On one helix of the target, a CRS1/YhbY domain protein from Candidatus Kinetoplastibacterium, an asparagine is hydrogen-bonded to both chains of an antibody Fv at once. All structures and changes in binding described here are predictions, not measurements.

Target: MYNTKNTETKNQKHNKLKITSHKLKPIVTISYKGFTLPVHKEIDVALKAHELIKIKINKKEKIEREEIINKICNDLNCTLIKSIGRIIVIYRENIE

Starting Fv: VH: QVQLQQSGAELVRPGTSVKISCKASGYLLLDLNIGWVKQRPGHGLEWIGDIFTFIGKTNYNEKFKGKATLTADTSSSTAYMQLSSLTSEDSAVYFCATNANGGMYWGQGTTLTVSS VL: DIQMTQSSSSFSVSLGDRTTITCKASEDISYFLAWFQQKPGNAPRLLISGKSNLQTGVPSRFSGSGSGKDYTLSITSLQTEDVATYYCQQRYRNSKTFGGGTKLEIK

Modelled complex:
Amino acid sequence: MYNTKNTETKNQKHNKLKITSHKLKPIVTISYKGFTLPVHKEIDVALKAHELIKIKINKKEKIEREEIINKICNDLNCTLIKSIGRIIVIYRENIE
Amino acid sequence: QVQLQQSGAELVRPGTSVKISCKASGYLLLDLNIGWVKQRPGHGLEWIGDIFTFIGKTNYNEKFKGKATLTADTSSSTAYMQLSSLTSEDSAVYFCATNANGGMYWGQGTTLTVSS
Amino acid sequence: DIQMTQSSSSFSVSLGDRTTITCKASEDISYFLAWFQQKPGNAPRLLISGKSNLQTGVPSRFSGSGSGKDYTLSITSLQTEDVATYYCQQRYRNSKTFGGGTKLEIK
Repeated sequence: MYNTKNTETKNQKHNKLKITSHKLKPIVTISYKGFTLPVHKEIDVALKAHELIKIKINKKEKIEREEIINKICNDLNCTLIKSIGRIIVIYRENIE
Repeated sequence: QVQLQQSGAELVRPGTSVKISCKASGYLLLDLNIGWVKQRPGHGLEWIGDIFTFIGKTNYNEKFKGKATLTADTSSSTAYMQLSSLTSEDSAVYFCATNANGGMYWGQGTTLTVSS
Repeated sequence: DIQMTQSSSSFSVSLGDRTTITCKASEDISYFLAWFQQKPGNAPRLLISGKSNLQTGVPSRFSGSGSGKDYTLSITSLQTEDVATYYCQQRYRNSKTFGGGTKLEIK
């Protein structure tokens, strides 16, 4: 459950997510095969276990990476925290 | 639950611009990806684009690049779609939508009429 | 760009019967297919995502299947509230193309 208190609390949480993301190592790598059903399940499990995860996307073309990012975030209902090169950080709060 | 409230109907002249709003409540806008859909009578549904509000990243259907501009104002919990250089083909109902809590939530729609 | 074809624009079905609505993509979209229901005057309602994942609050009489380019939405034990237009949508490319819609009527 996301806390909707005041703006200060919201900003503090979101800044913490940005800072924590710098320390993460990728725990899911998306191969040239793309965002397959097994990868979808792997990311879902990782989000349930860790809430904030880093993913490496091994696609050469920027447009292909952007399409994968969109699929991940919309299919798994997660927030895109950071996107640099082949690396993204995504967040999904566990609500049960 | 997430609720999306859109701005009211618009009647505008060709060549002008309009900005349709989509206010989120029950959830923080920063945690939402807001998409936009166009529906003309008898023409079905068209996906316009979406915005990942946390980092401000937009994705557009190529057909709507240059026509639509998506923004978000997190302080007012409101996403916006601006439509420019309006023609009669832009007359439609426009919906905002988002995925949250295992479901999909929609605004009520905004009717835009572009009349000469 | 990916074209989504719903070959039937409308058809009539009896209450309590089973019906299927088909959707064909112009290229392989893997499992990135969604189904929407829309009644006049309302926003669309997402029924199924990922070709077969039933959304929260959608009756179990709705199901989805398919692969590659060919997908179906099944409705068993048809109810009066199922009268609507049904759209498929590909979510494989960022264009997220919808099909033209299939209007379901009850005899």

That asparagine is N70, and its partners are heavy D50 and light K96. Antibody residues are marked heavy or light and numbered sequentially along each chain; unmarked residues are the target's. Each step modifies the running best, initially the starting Fv, and is compared with it.

## Step 1: Heavy 50 and light 32

With heavy D50->L and light F32->Y, predicted binding is about the same, and neither mutation is kept. The leucine cannot hydrogen-bond to N70, but the pose shifts, and heavy N59 and light N94 do so instead. The tyrosine still packs against F35 and K71 and adds a bond to the F35 backbone, while light Y31 loses its backbone bonds to F35 and T36. Gains and losses may cancel.

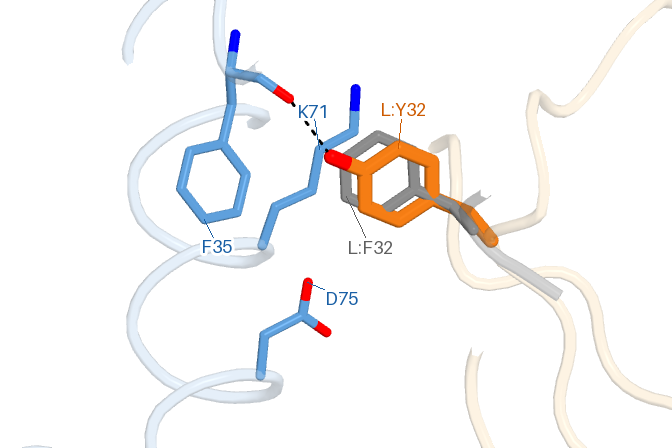
Light F32->Y beside target F35, K71 and D75, with the old side chain gray, the new one orange and the target blue. These views use one predicted model apiece and draw its polar contacts as dashes; a bond that most other predictions lack is treated as absent in the text.

## Step 2: Light 96

Light K96->I, in CDR-L3, weakens predicted binding. The lysine's hydrogen bond to N70 disappears, and the nonpolar isoleucine only grazes N74. Light N94 picks up N70, but heavy K57 loses its salt bridge to E66. This asparagine-lined surface seems to prefer a long polar side chain.

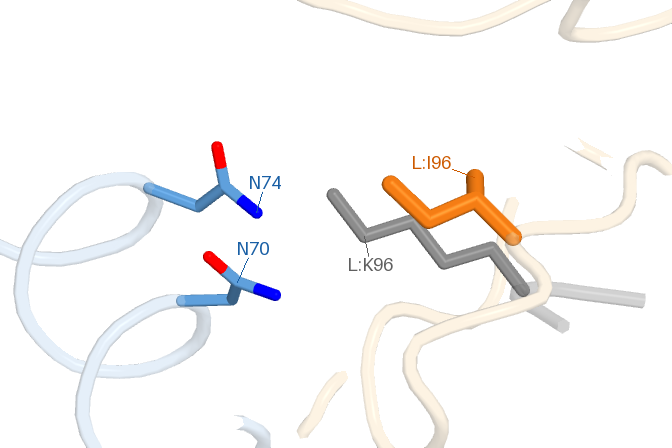
Light K96->I with target N70 and N74.

## Step 3: Heavy 52

Heavy F52->N makes predicted binding much weaker. The CDR-H2 phenylalanine rests on C73 and L80, where helix meets strand. Asparagine trades that packing for a hydrogen bond to the L80 backbone, the pose moves, and light Y31 slips off T36. New polar contacts apparently cannot replace a ring covering hydrophobic surface.

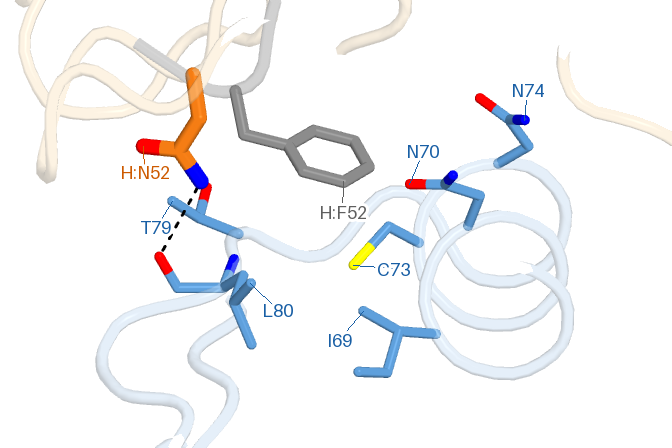
Heavy F52->N near target I69, C73 and L80.

## Step 4: Light 31 and 92

Light Y31->R and light Y92->R together leave predicted binding far weaker, with no reliable pose. In the running best, light Y31 lies across T36, L37 and H40 and bonds to the backbone of F35 and T36. The light Y92 backbone bonds to K71. Two added positive charges near that lysine may be unfavorable, as may the loss of the rings.

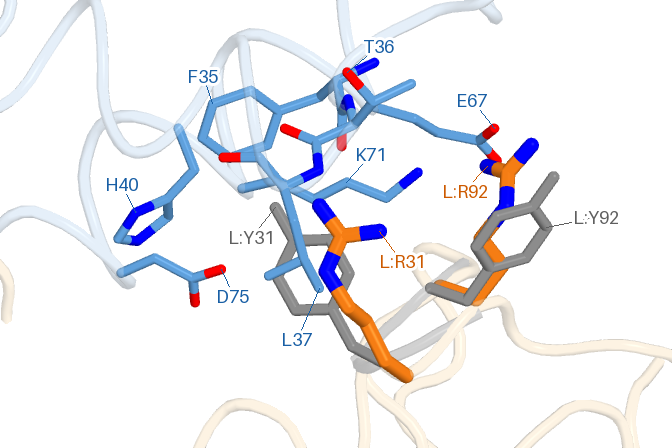
Light Y31->R and light Y92->R overlaid on the earlier pose, near target L37, H40 and K71.

## Step 5: Heavy 30 and light 31

Predicted binding falls sharply with heavy L30->Q and light Y31->V, and the complex cannot be modelled with confidence. Heavy L30 has no stable target contact to lose, so suspicion falls on the valine, which lacks tyrosine's reach and hydroxyl. The pairing leaves this unproven.

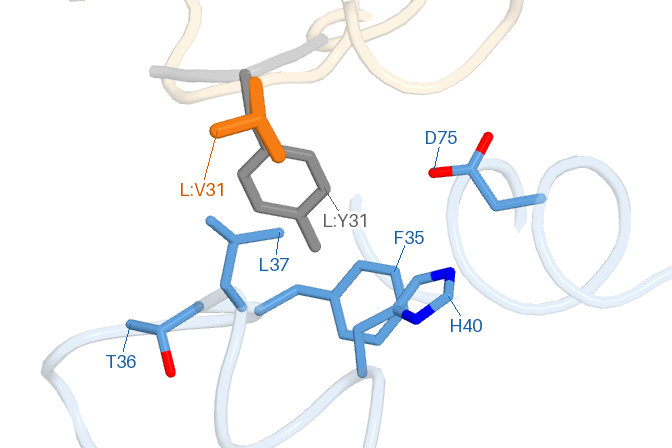
Light Y31->V overlaid on the earlier pose, near target F35, T36, L37 and H40.

## Step 6: Heavy 54

Heavy F54->I strengthens predicted binding and becomes the running best. Phenylalanine packs only against I81, whereas isoleucine meets both L80 and I81, and nearby heavy F52 now reaches I69. A compact, branched side chain probably lets CDR-H2 settle more closely on the strand.

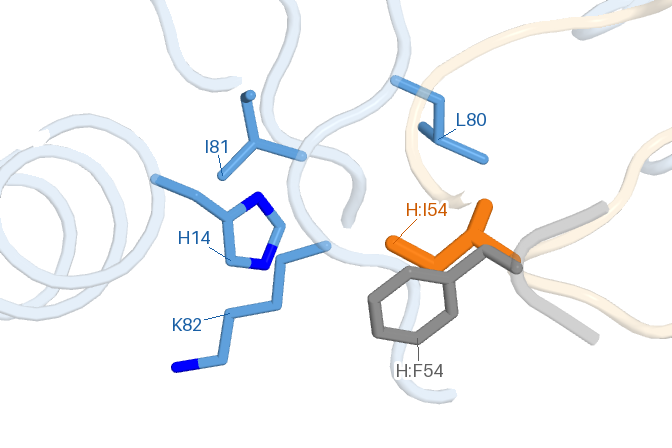
Heavy F54->I with target L80 and I81, the old binder overlaid on the new pose.

## Step 7: Heavy 52 and 102

Combining heavy F52->A with heavy G102->N gives much weaker predicted binding and no dependable pose. Alanine is too small to cover I69, C73 and L80 as the ring does. Heavy G102, in CDR-H3, bonds to N77 through its backbone, and a side chain could crowd that close approach. Either mutation might be responsible.

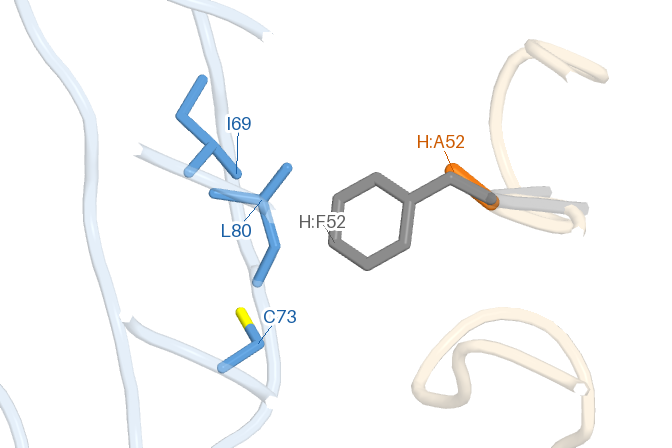
Heavy F52->A overlaid on the earlier pose, near target I69, C73 and L80.

## Step 8: Heavy 27 and light 31

For heavy Y27->G with light Y31->T, predicted binding is far weaker. Glycine gives up the packing and hydrogen bond to T79, and threonine merely brushes L37. Heavy I54 also leaves L80 and I81, suggesting that trimming both tyrosines loosens the wider interface.

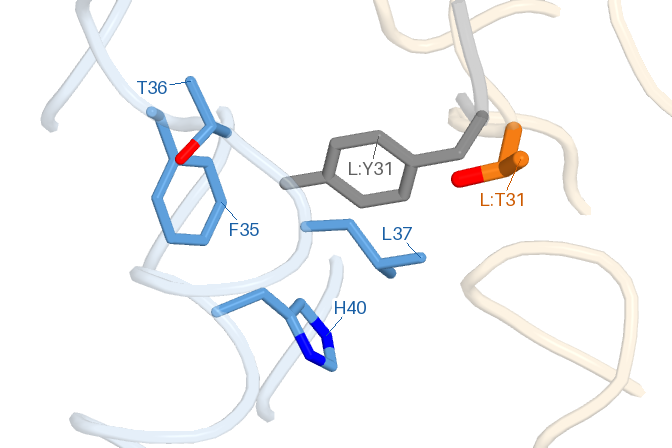
Light Y31->T with target F35, T36, L37 and H40.

## Step 9: Heavy 54 and light 31

Heavy I54->L plus light Y31->Q greatly weakens predicted binding, and the placement becomes uncertain. Leucine retains the hydrophobic character that suits L80 and I81, while glutamine offers L37 and H40 no ring. The latter looks more disruptive, although leucine's different branching could also matter.

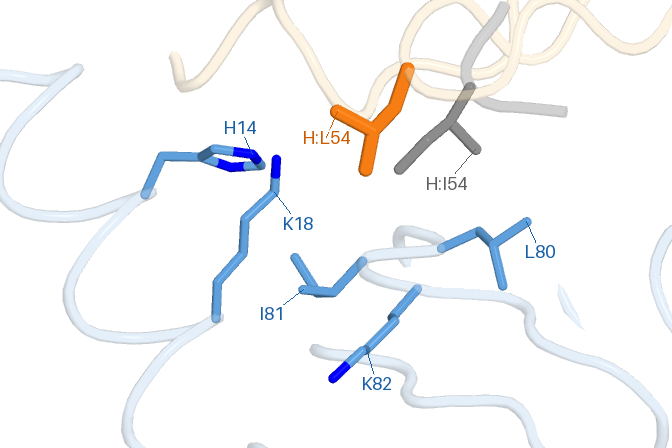
Heavy I54->L near target H14, L80 and I81.

## Step 10: Heavy 28 and 50

Heavy L28->H and heavy D50->E bring a steep drop in predicted binding. In CDR-H1, leucine packs against K10, N11 and H14, but histidine finds no lasting contact. Glutamate keeps the charge yet loses the N70 hydrogen bond, perhaps because its extra carbon misplaces the carboxylate. Heavy F52 also lets go of I69.

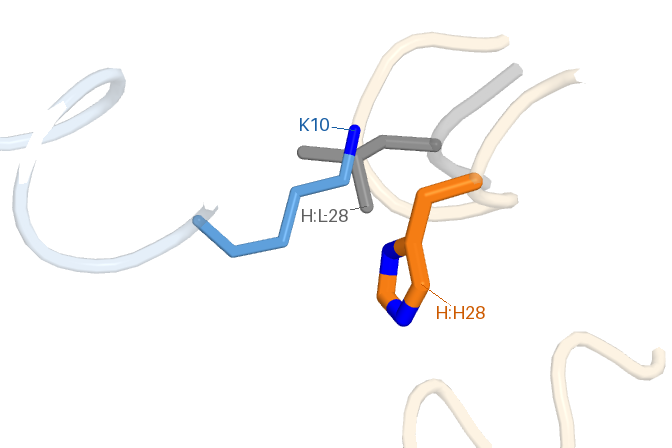
Heavy L28->H near target K10, the old binder overlaid on the new pose.

## Step 11: Heavy 57 and 100

With heavy K57->H and heavy A100->K, predicted binding is much weaker and no convincing pose emerges. Histidine, shorter and mostly neutral, is a poor substitute in the salt bridge to E66. The new lysine may also crowd N77 and T79, which alanine just skims.

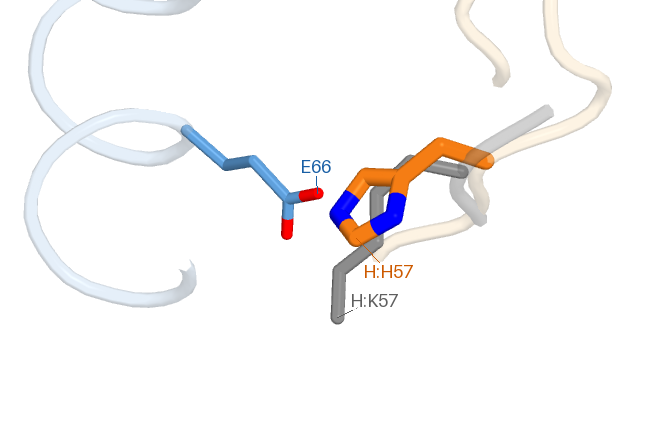
Heavy K57->H overlaid on the earlier pose, near target E66.

## Step 12: Heavy 50

Heavy D50->T alone makes predicted binding far weaker. Threonine makes no consistent target contact, and light K96 loses N70 too, so the aspartate may help position that lysine. Leucine is tolerated here in step 1, but alongside another mutation and with replacement bonds to N70. Keeping N70 partnered may matter more than aspartate itself.

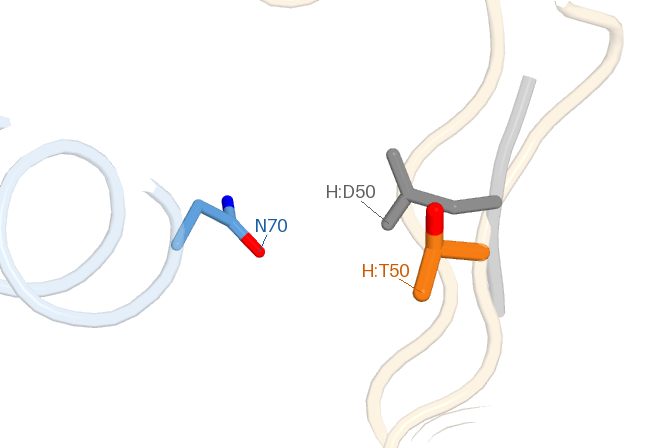
Heavy D50->T with target N70.

## Step 13: Heavy 26 and light 32

Predicted binding weakens greatly with heavy G26->Q and light F32->N. Glutamine loses glycine's faint contact with K10. Asparagine keeps K71 but not F35, which both phenylalanine and tyrosine reach, so a ring seems useful here. Heavy I54 also moves from L80 and I81 to H14.

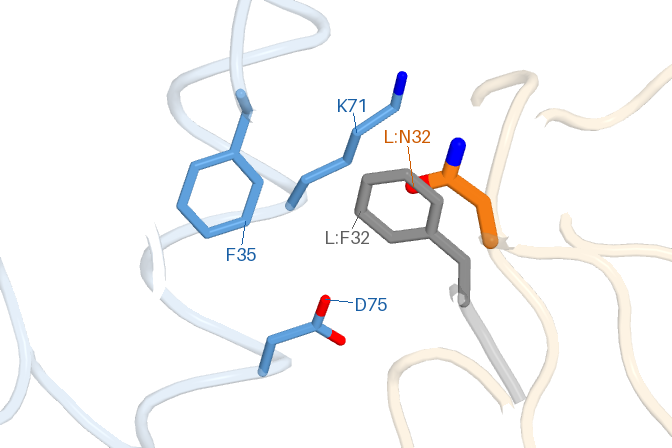
Light F32->N with target F35, K71 and D75.

## Step 14: Heavy 57

Heavy K57->R leaves predicted binding essentially unchanged and is not carried forward. Arginine preserves both the packing and the salt bridge with E66, and heavy I55 gains contact with that glutamate. Either long, positive side chain appears to serve.

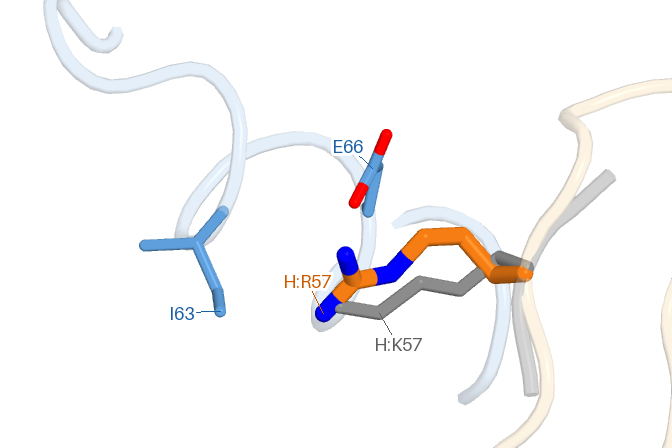
Heavy K57->R with target I63 and E66.

## Step 15: Heavy 99 and light 91

Heavy N99->L with light R91->K yields far weaker predicted binding. Leucine still packs against N74, but cannot make asparagine's hydrogen bonds to N77 and the N74 backbone. Lysine keeps the D75 salt bridge while dropping arginine's bond to that same backbone. The pose shifts, and heavy N101 loses its backbone bond to N77. This helix end seems to need hydrogen bonds beyond shape and charge.

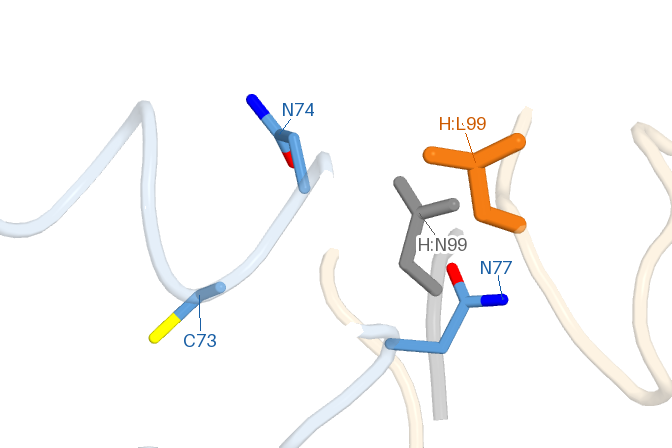
Heavy N99->L with target C73, N74 and N77.

## Step 16: Heavy 28 and 55

Heavy L28->P and heavy I55->L make predicted binding stronger, and both are kept. Proline packs against K10 and K13 instead of K10, N11 and H14, and may stiffen CDR-H1. Leucine rests on L80, which isoleucine hardly reaches, and heavy D31 gains packing on I81. The two mutations' contributions cannot be separated.

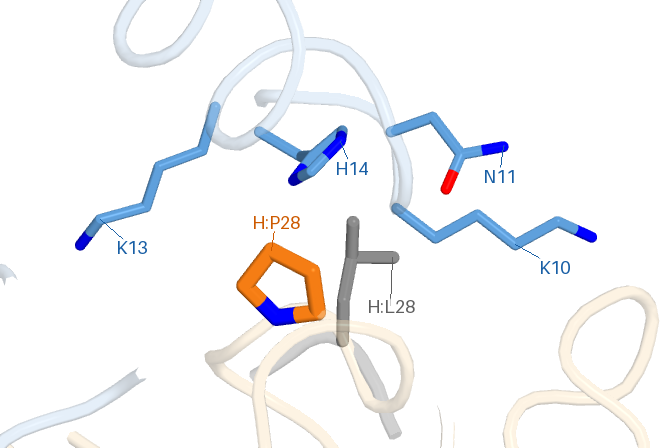
Heavy L28->P with target K10, N11, K13 and H14.

## What this target wants

The best design overall carries heavy L28->P, F54->I and I55->L. Its interface is confidently modelled, and its predicted binding is much stronger than the starting Fv's.

Final Fv: VH: QVQLQQSGAELVRPGTSVKISCKASGYPLLDLNIGWVKQRPGHGLEWIGDIFTILGKTNYNEKFKGKATLTADTSSSTAYMQLSSLTSEDSAVYFCATNANGGMYWGQGTTLTVSS VL: DIQMTQSSSSFSVSLGDRTTITCKASEDISYFLAWFQQKPGNAPRLLISGKSNLQTGVPSRFSGSGSGKDYTLSITSLQTEDVATYYCQQRYRNSKTFGGGTKLEIK

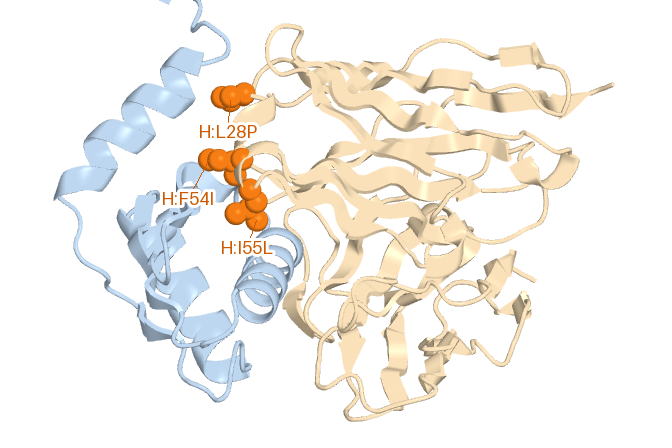
The final complex, with the target pale blue, the binder pale orange and the changed side chains as orange spheres.

The predictions favor hydrophobic cover over I69, C73, L80 and I81: a ring at heavy 52, isoleucine at heavy 54 and probably leucine at heavy 55. On evidence from paired mutations, they also favor proline at heavy 28, tyrosine at heavy 27 and light 31, and an aromatic at light 32.

The helix calls for well-placed polar partners: heavy D50 and light K96 for N70, lysine or arginine at heavy 57 for E66, and probably heavy N99 and light R91 for N74, D75 and N77. The predictions argue against shrinking the rings at heavy 52 and light 31, crowding the CDR-H3 backbone, or leaving those asparagines without their hydrogen bonds.